The target is a putative low molecular weight protein-tyrosine-phosphatase from bacteria.

Target sequence: MKKILFVCLGNICRSPAAEGVFKAKLTEQGLESDYVVDSAGTSGWHIGERADGRMIKSAAQRNYDLQSRSRKVLDSDFDEFELIIAMDRSNVRNLQKMGGGRKHRANCFLMTDFCQKYKGVEEVPDPYYDGEEGFSHVLDLLEDACDELIKRLEAKEL

Starting nanobody, numbered sequentially along the chain: EVQLLESGGGEVQPGGSLRLSCAASGFTFSDAYMSWYRQAPGKQREWVSTINPDGITNYAESVKGRFTISRDNAKNTLYLQMSSLRAEDTAVYYCATELLPYEGGDLLLFDYWGQGTLVTVKP

Predicted structure:
């Protein structure tokens, strides 16, 4: 059983979408019972909120159902999850600070490290102030990255 | 310097009420998301409630309908009105905020916590 945590700042746009896309792709491949998938935020600003309505709408147009509620990253997440996948470099820096420099189970990666179609894109941008194209672009990046991420996880290359 | 100072904790009978306060200084209180967390002995710290700068509130399911978060921006004070208290509400309650410094161009969050105030609900 592999435990994967997706992380962004608020846990209302990028990381709920990553969780939803990843779960859907696991289901398509019959792998959903082999994984525990969750998402969280580096901030607690939006704890308890559903994903942003614009992200929910964009995801639903692609048949992704975003049901998560925002939570903040916990210290225990660094021991419970094998992989923590951050959306941008600010998320990575905040995760490093939150992990306190101690030895723990989780390995941290950037989501775009797994992109194959969008190799020049270094971060999943925050769409919060963007129009519909911004939310759609985030989903394009996440779909690309999730395909490769599952491939590498199933090949035990992580 | 950021300071958060909780008060109002104490012992109370089941079903009783308490009002917690948190005096804040060293930042623009009216622009901040303010939260209450609690930690029972031997447990992880858990989120209780948040109020945003616009006054919109959210609550953990375990406290909905019993606790009310509020803020007074003129006094830089955060409140938690607790009613219908139960033994499981016994914990140290913390006032908290998360700030992003604007200088340096870095989006590094800093968590600020008060020292906590103990609430004990008798068995």
């Amino acid at each position: 059983m592999k435990k994967i945590l997706f992380v962004c700042l608020g846990n209302i746009c990028r990381s709920p979408a990553a969780e939803g896309v990843f779960k859907a792709k696991l289901t398509e491949q019959g792998l959903e019972s082999d994984y525990v998938v969750d998402s969280a935020g580096t901030s607690g600003w939006h704890i308890g909120e559903r994903a942003d309505g614009r992200m929910i709408k964009s995801a639903a147009q692609r048949n992704y159902d975003l049901q998560s509620r925002s939570r903040k990253v916990l210290d225990s997440d660094f021991d419970e999850f094998e992989l923590i996948i951050a959306m941008d470099r600010s998320n990575v820096r905040n995760l490093q600070k939150m992990g306190g420099g101690r030895k723990h189970r989780a390995n941290c990666f950037l989501m775009t490290d797994f992109c194959q179609k969008y190799k020049g894109v270094e971060e999943v941008p925050d769409p919060y102030y963007d129009g519909e194209e911004g939310f759609s672009h985030v989903l394009d990046l996440l779909e690309d990255a999730c395909d490769e991420l599952i491939k590498r996880l199933e090949a035990k290359e992580l | 310097e950021v300071q958060l100072l909780e008060s109002g904790g104490g012992e109370v009978q089941p079903g009783g009420s308490l009002r917690l306060s948190c005096a804040a200084s060293g930042f623009t209180f009216s622009d901040a998301y303010m939260s209450w967390y609690r930690q029972a002995p031997g447990k992880q710290r858990e989120w209780v409630s948040t109020i945003n700068p616009d006054g919109i509130t959210n609550y953990a399911e375990s406290v909905k309908g019993r606790f009310t978060i509020s803020r007074d921006n003129a006094k830089n004070t955060l409140y938690l009105q607790m009613s219908s208290l139960r033994a499981e509400d016994t914990a140290v309650y913390y006032c908290a905020t998360e700030l992003l410094p604007y200088e340096g161009g870095d989006l590094l969050l800093f968590d600020y916590w008060g020292q906590g105030t103990l609430v004990t609900v008798k068995p």

All structures and binding changes here are computed predictions rather than measurements.

If we introduce N58W+E98S into the binder, should we expect improvement? N58 touches target I47 and G48, while E98 contacts target S43, G44 and W45 and forms a salt bridge with K72.

Prediction: No, expect a steep decline, with no reliable bound structure. Both mutations remove hydrogen-bonding side chains from their original geometry, so either could be responsible. The starting nanobody remains the parent sequence, the best design so far and the basis for the next mutant.

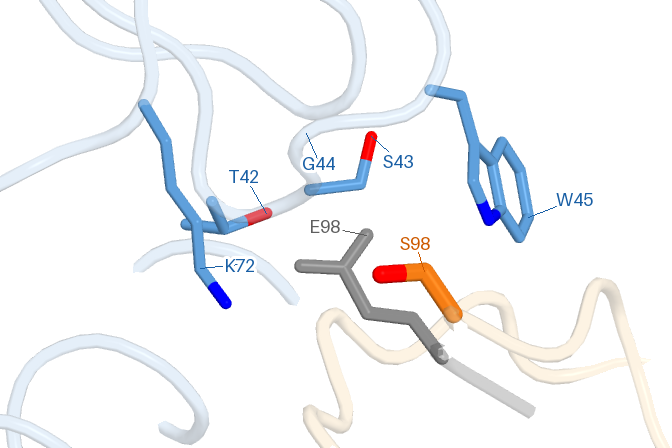
E98S overlaid on the parent pose near target G44 and K72, with the old side chain gray, the new one orange and target residues blue. Throughout, dashed lines are the polar contacts of just the one model drawn; the text follows the consensus of the predictions, so the two can differ.

Is L108S better, worse or the same for binding? In the binder's CDR3 loop, L108 rests against target R93, N94 and K97.

Prediction: Worse. The mutant's placement is uncertain, but serine is probably too small to cover the hydrocarbon stems of the target's arginine and lysine.

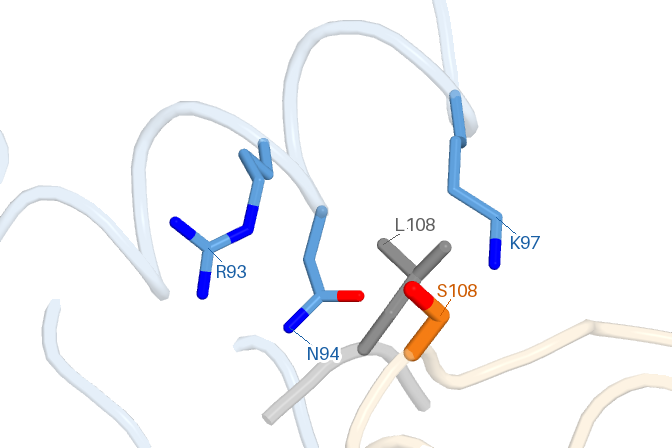
L108S beside target R93, N94 and K97.

Would E98L+L109G make binding worse or better? Binder E98 pairs with target K72, and binder L109 nestles among target L9, T42, S43 and W45.

Prediction: Much worse. No convincing complex emerges, plausibly because a charge pair and a hydrophobic anchor disappear together.

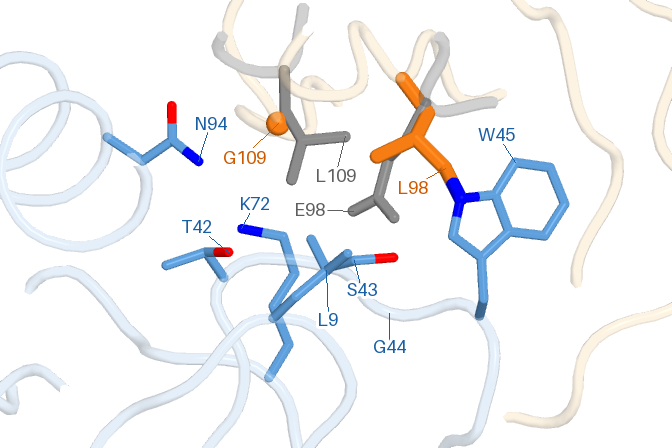
E98L+L109G near target L9, W45 and K72.

Does Y33E+L108E weaken or strengthen the association? Binder Y33 lies against target W45, and binder L108 against target R93, N94 and K97.

Prediction: It weakens it greatly, leaving the new contacts unclear. Glutamate might seem suited to the basic R93 and K97, but any attraction apparently fails to offset the nonpolar surface lost across both sites.

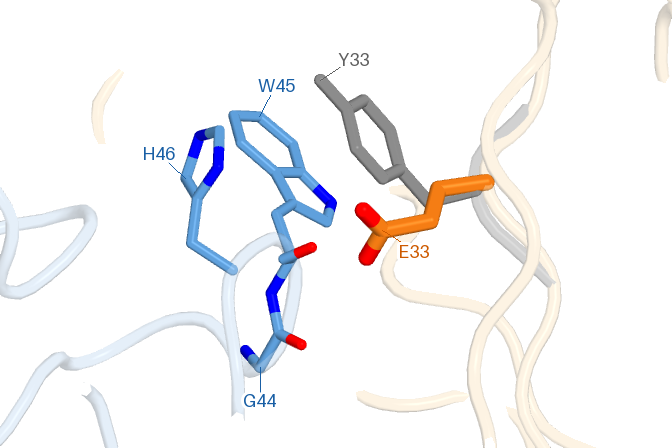
Y33E overlaid on the parent pose by target G44, W45 and H46.

Is it true that L107Q+L109N leaves binding unaffected? Binder L107 hydrogen-bonds through its backbone to target S90 and N94, while L109 occupies the patch around target L9.

Prediction: No, binding drops. The geometry is uncertain, though polar amides are probably poor substitutes for leucine's hydrophobic packing.

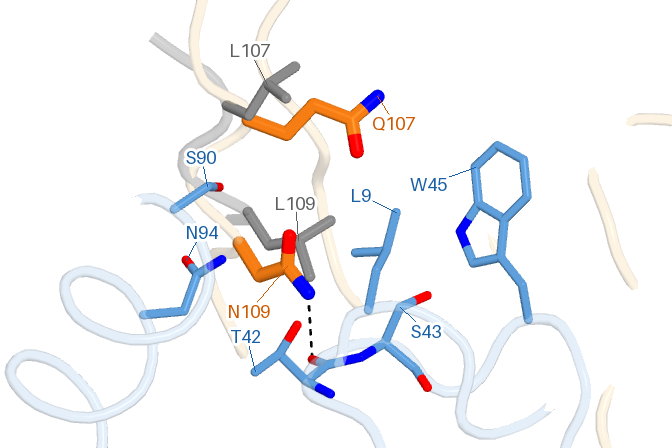
L107Q+L109N near target L9, S90 and N94.

How does E98K rate as a change to binding? It replaces the binder glutamate that engages target K72 and the G44 backbone.

Prediction: Very harmful, most likely, with no dependable pose. This single mutation isolates position 98, where lysine presumably repels K72 and cannot accept a hydrogen bond as glutamate does.

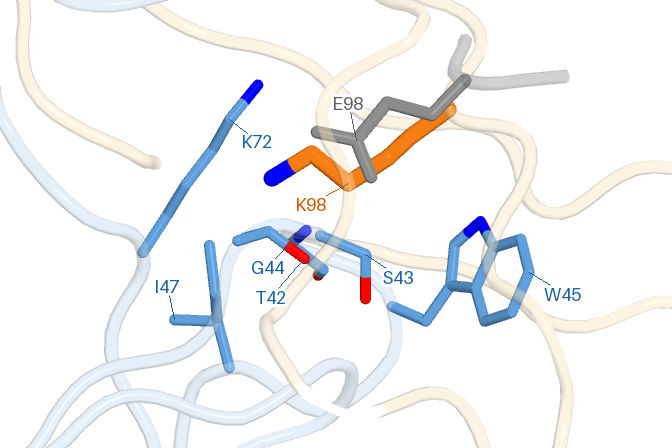
E98K superimposed on the parent pose near target G44 and K72.

Should we expect improvement from E98F+L109K? Binder E98 and L109 both touch target S43 and W45, and E98 also reaches target K72.

Prediction: No, expect a large decline. No clear binding mode appears. A nonpolar ring at a polar site and a charge at a packing site may both be mismatched.

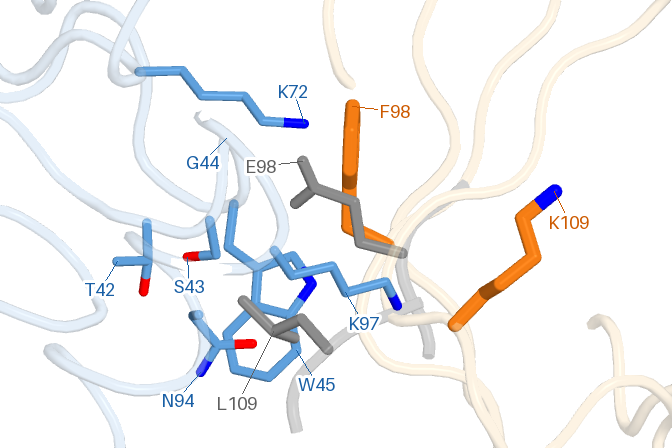
E98F+L109K overlaid on the parent pose near target S43, W45 and K72.

Does E98L+D106E bind better than the parent sequence, worse or the same? Binder E98 and D106 form salt bridges with target K72 and R93, respectively.

Prediction: Far worse, without a trustworthy pose. Position 106 keeps its charge, so losing the acid at 98 is the likelier cause.

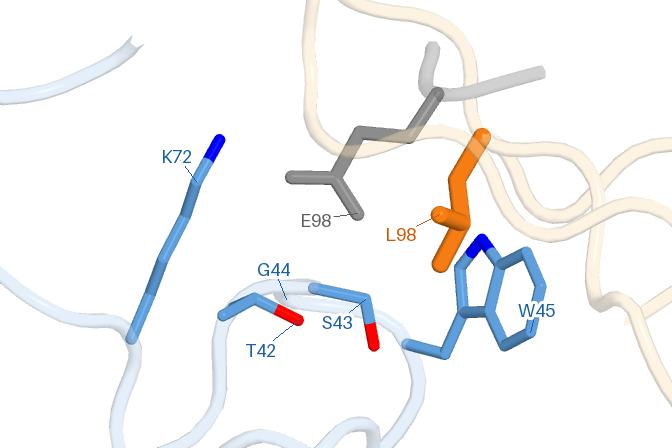
E98L placed on the parent pose beside target S43 and K72.

Hypothetically, would L108Y+L109F make binding worse or better? Binder L108 covers target R93, N94 and K97, and binder L109 meets target L9, T42, S43 and W45.

Prediction: Better, and this mutant becomes the parent sequence. Y108 lies along target R93 and K97, while F109 touches target L9 and S43 and keeps a backbone hydrogen bond to N94. Larger rings may fill these surfaces more fully, but neither gains a new partner, so the contacts alone do not explain the gain or assign it to either mutation.

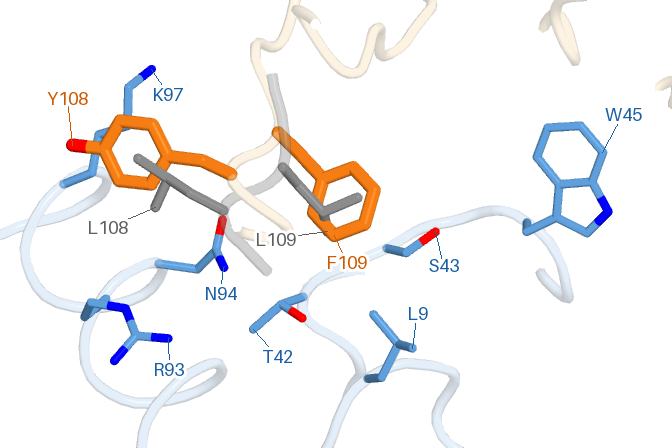
L108Y+L109F among target L9, S43, R93 and K97.

Does D106Y weaken or strengthen the association? In the new parent sequence, D106 still pairs with target R93.

Prediction: It weakens it sharply. The mutant has no settled placement, probably because neutral, bulky tyrosine cannot replace the salt bridge.

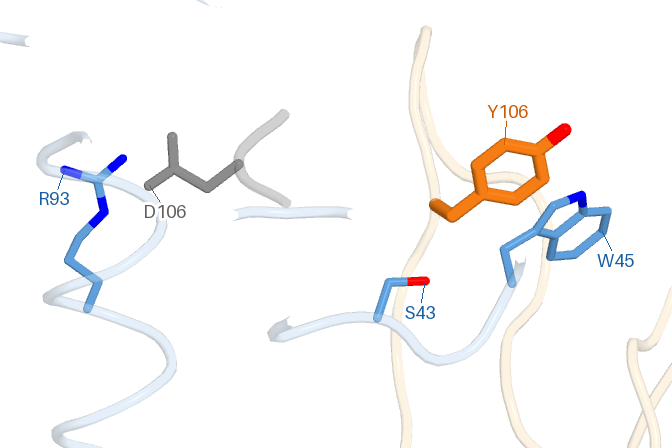
D106Y overlaid on the parent pose with target S43, W45 and R93.

Would L107N+D111E leave binding unaffected? Binder L107 now touches target L9 and bonds through its backbone to target N94, while binder D111 forms a salt bridge with target K72.

Prediction: No, binding falls steeply, and the new contacts are unresolved. Asparagine may give up useful packing, or the longer glutamate may misplace its charge.

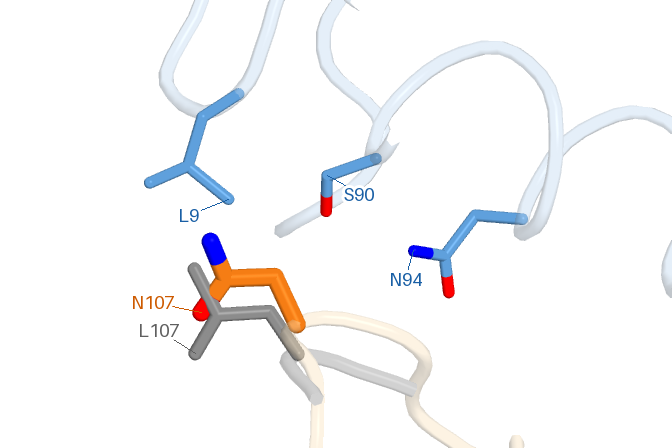
L107N superimposed on the parent pose near target L9, S90 and N94.

How should we rate P101R+D106E? Binder P101 has no consistent contact with the target, and binder D106 pairs with target R93.

Prediction: Beneficial, most likely, and both mutations join the parent sequence. E106 keeps the salt bridge and also presses against R93, while R101 finds no lasting partner. Elsewhere, binder E103 gains a salt bridge to target K97 and binder Y108 reaches target N94, although binder L107 lets go of target L9 and N94. The longer acid, the loss of proline's rigidity or both may let CDR3 settle differently.

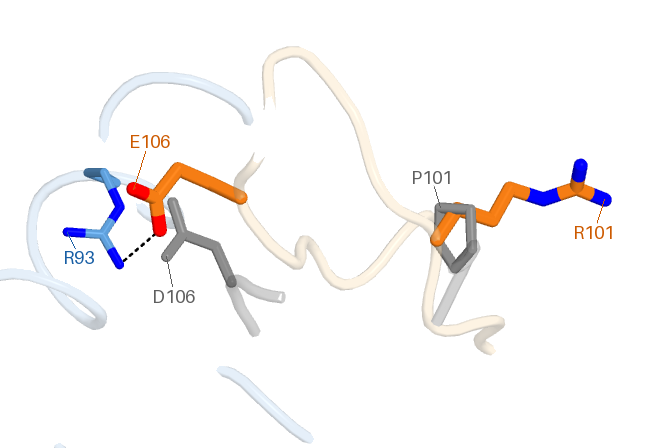
P101R+D106E with target R93.

If we introduce E98K into this updated parent sequence, should we expect improvement? Here E98 hydrogen-bonds to target S43 and the G44 backbone and pairs with target K72.

Prediction: No, expect another severe decline and no credible pose. The gains elsewhere in CDR3 apparently cannot compensate for a positive charge facing K72.

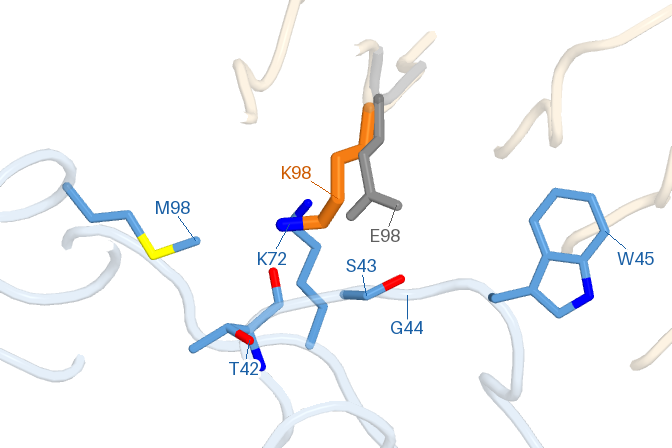
E98K overlaid on the parent pose near target S43, G44 and K72.

Is Y33N+F109T better, worse or the same for binding? Binder Y33 leans on target G44 and W45 and bonds to the G44 backbone, while binder F109 sits against target L9, T42 and S43.

Prediction: Worse. N33 still touches target W45 and bonds to the G44 and W45 backbones, but T109 makes only backbone hydrogen bonds, to target N94 and K97. Binder Q44 picks up target S76, while binder E103 and W113 lose target K97 and L74, respectively. The hydrogen bonds seem unable to make up for lost aromatic packing.

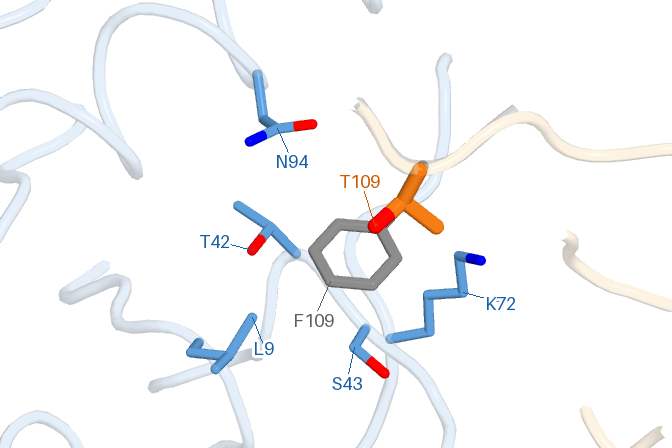
F109T beside target L9, T42, S43 and N94.

Would N52Y make binding worse or better? In the binder's CDR2 loop, N52 only grazes target W45.

Prediction: Better, so the parent sequence takes on Y52. It rests against target W45 and hydrogen-bonds to the backbone of target G44, H46 and I47, while binder E98 gains a hydrogen bond to W45. Tyrosine probably spans a gap that asparagine cannot, bringing both a ring and a hydroxyl to this target loop.

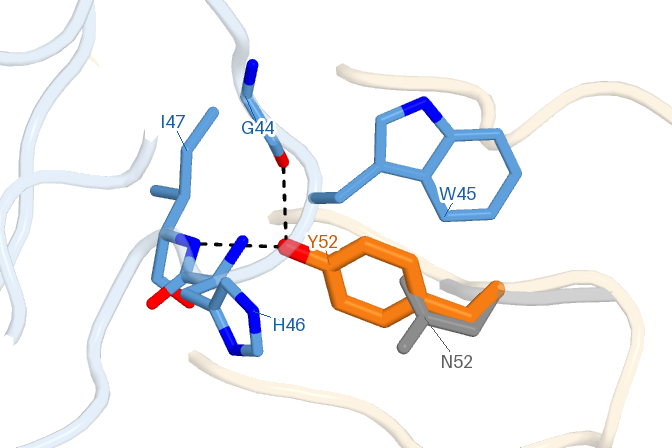
N52Y beside target G44, W45, H46 and I47.

Does D111P weaken or strengthen the association? Binder D111 shares target K72 with binder E98 as a salt-bridge partner.

Prediction: It weakens it greatly, leaving no well-defined complex. Proline removes the charge and restricts the backbone, and either effect could unsettle CDR3.

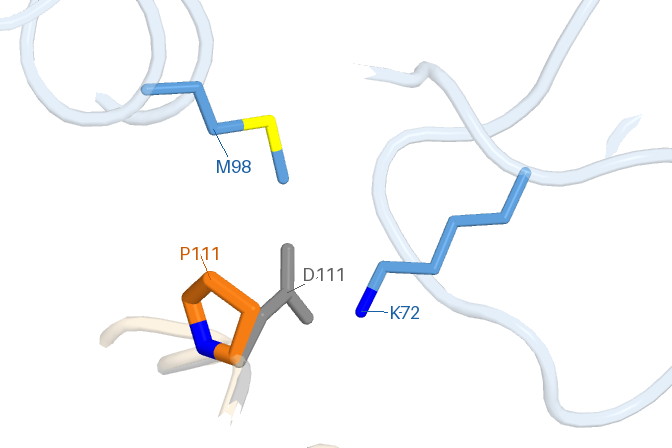
D111P placed on the parent pose near target K72 and M98.

Is it true that E103I+E106Q leaves binding unaffected? Binder E103 pairs with target K97, and binder E106 with target R93.

Prediction: No, binding drops heavily, and the mutant cannot be placed reliably. Losing both salt bridges is the likely reason, though their contributions cannot be separated. The parent sequence stays as it is.

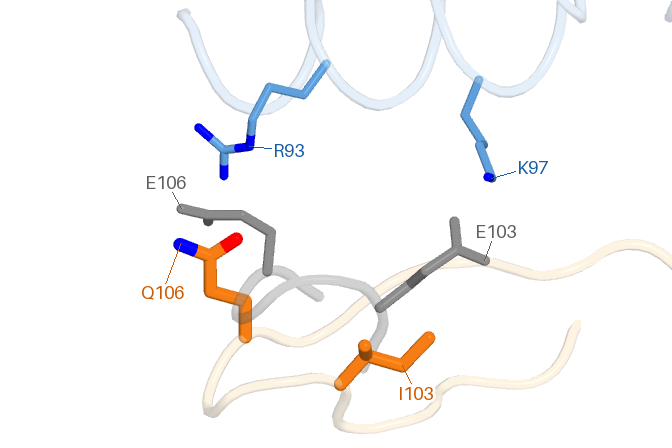
E103I+E106Q overlaid on the parent pose beside target R93 and K97.

The best design overall carries N52Y+P101R+D106E+L108Y+L109F. It is predicted to bind far better than the starting nanobody, through a confidently modelled interface.

Final sequence: EVQLLESGGGEVQPGGSLRLSCAASGFTFSDAYMSWYRQAPGKQREWVSTIYPDGITNYAESVKGRFTISRDNAKNTLYLQMSSLRAEDTAVYYCATELLRYEGGELYFFDYWGQGTLVTVKP

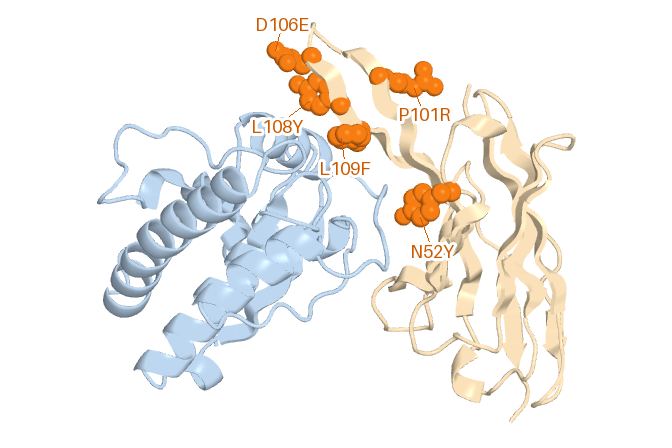
The final complex, with the target pale blue, the binder pale orange and side chains that differ from the start as orange spheres.

What does this target want from a binder?

The predictions favor acidic CDR3 side chains facing the target's basic residues: E98 and D111 at K72, E106 at R93, and E103 at K97. The case is strongest for E98, since every mutant replacing it fares far worse, whereas E103 is changed only alongside another residue.

They also favor large hydrophobic or aromatic side chains, with binder Y108 across target R93, N94 and K97, and binder F109 against target L9, T42 and S43. Around target W45, binder Y33 and Y52 combine ring packing with hydrogen bonds to the target backbone. Binder W47 and N58 support this at target I47 and G48, while binder Y37 and W113 cover target L74.

The predictions argue against neutralizing or reversing the acids, putting proline at 111, or placing small polar or charged side chains at 33, 108 and 109, although the evidence at 33 and 109 comes only from paired mutations.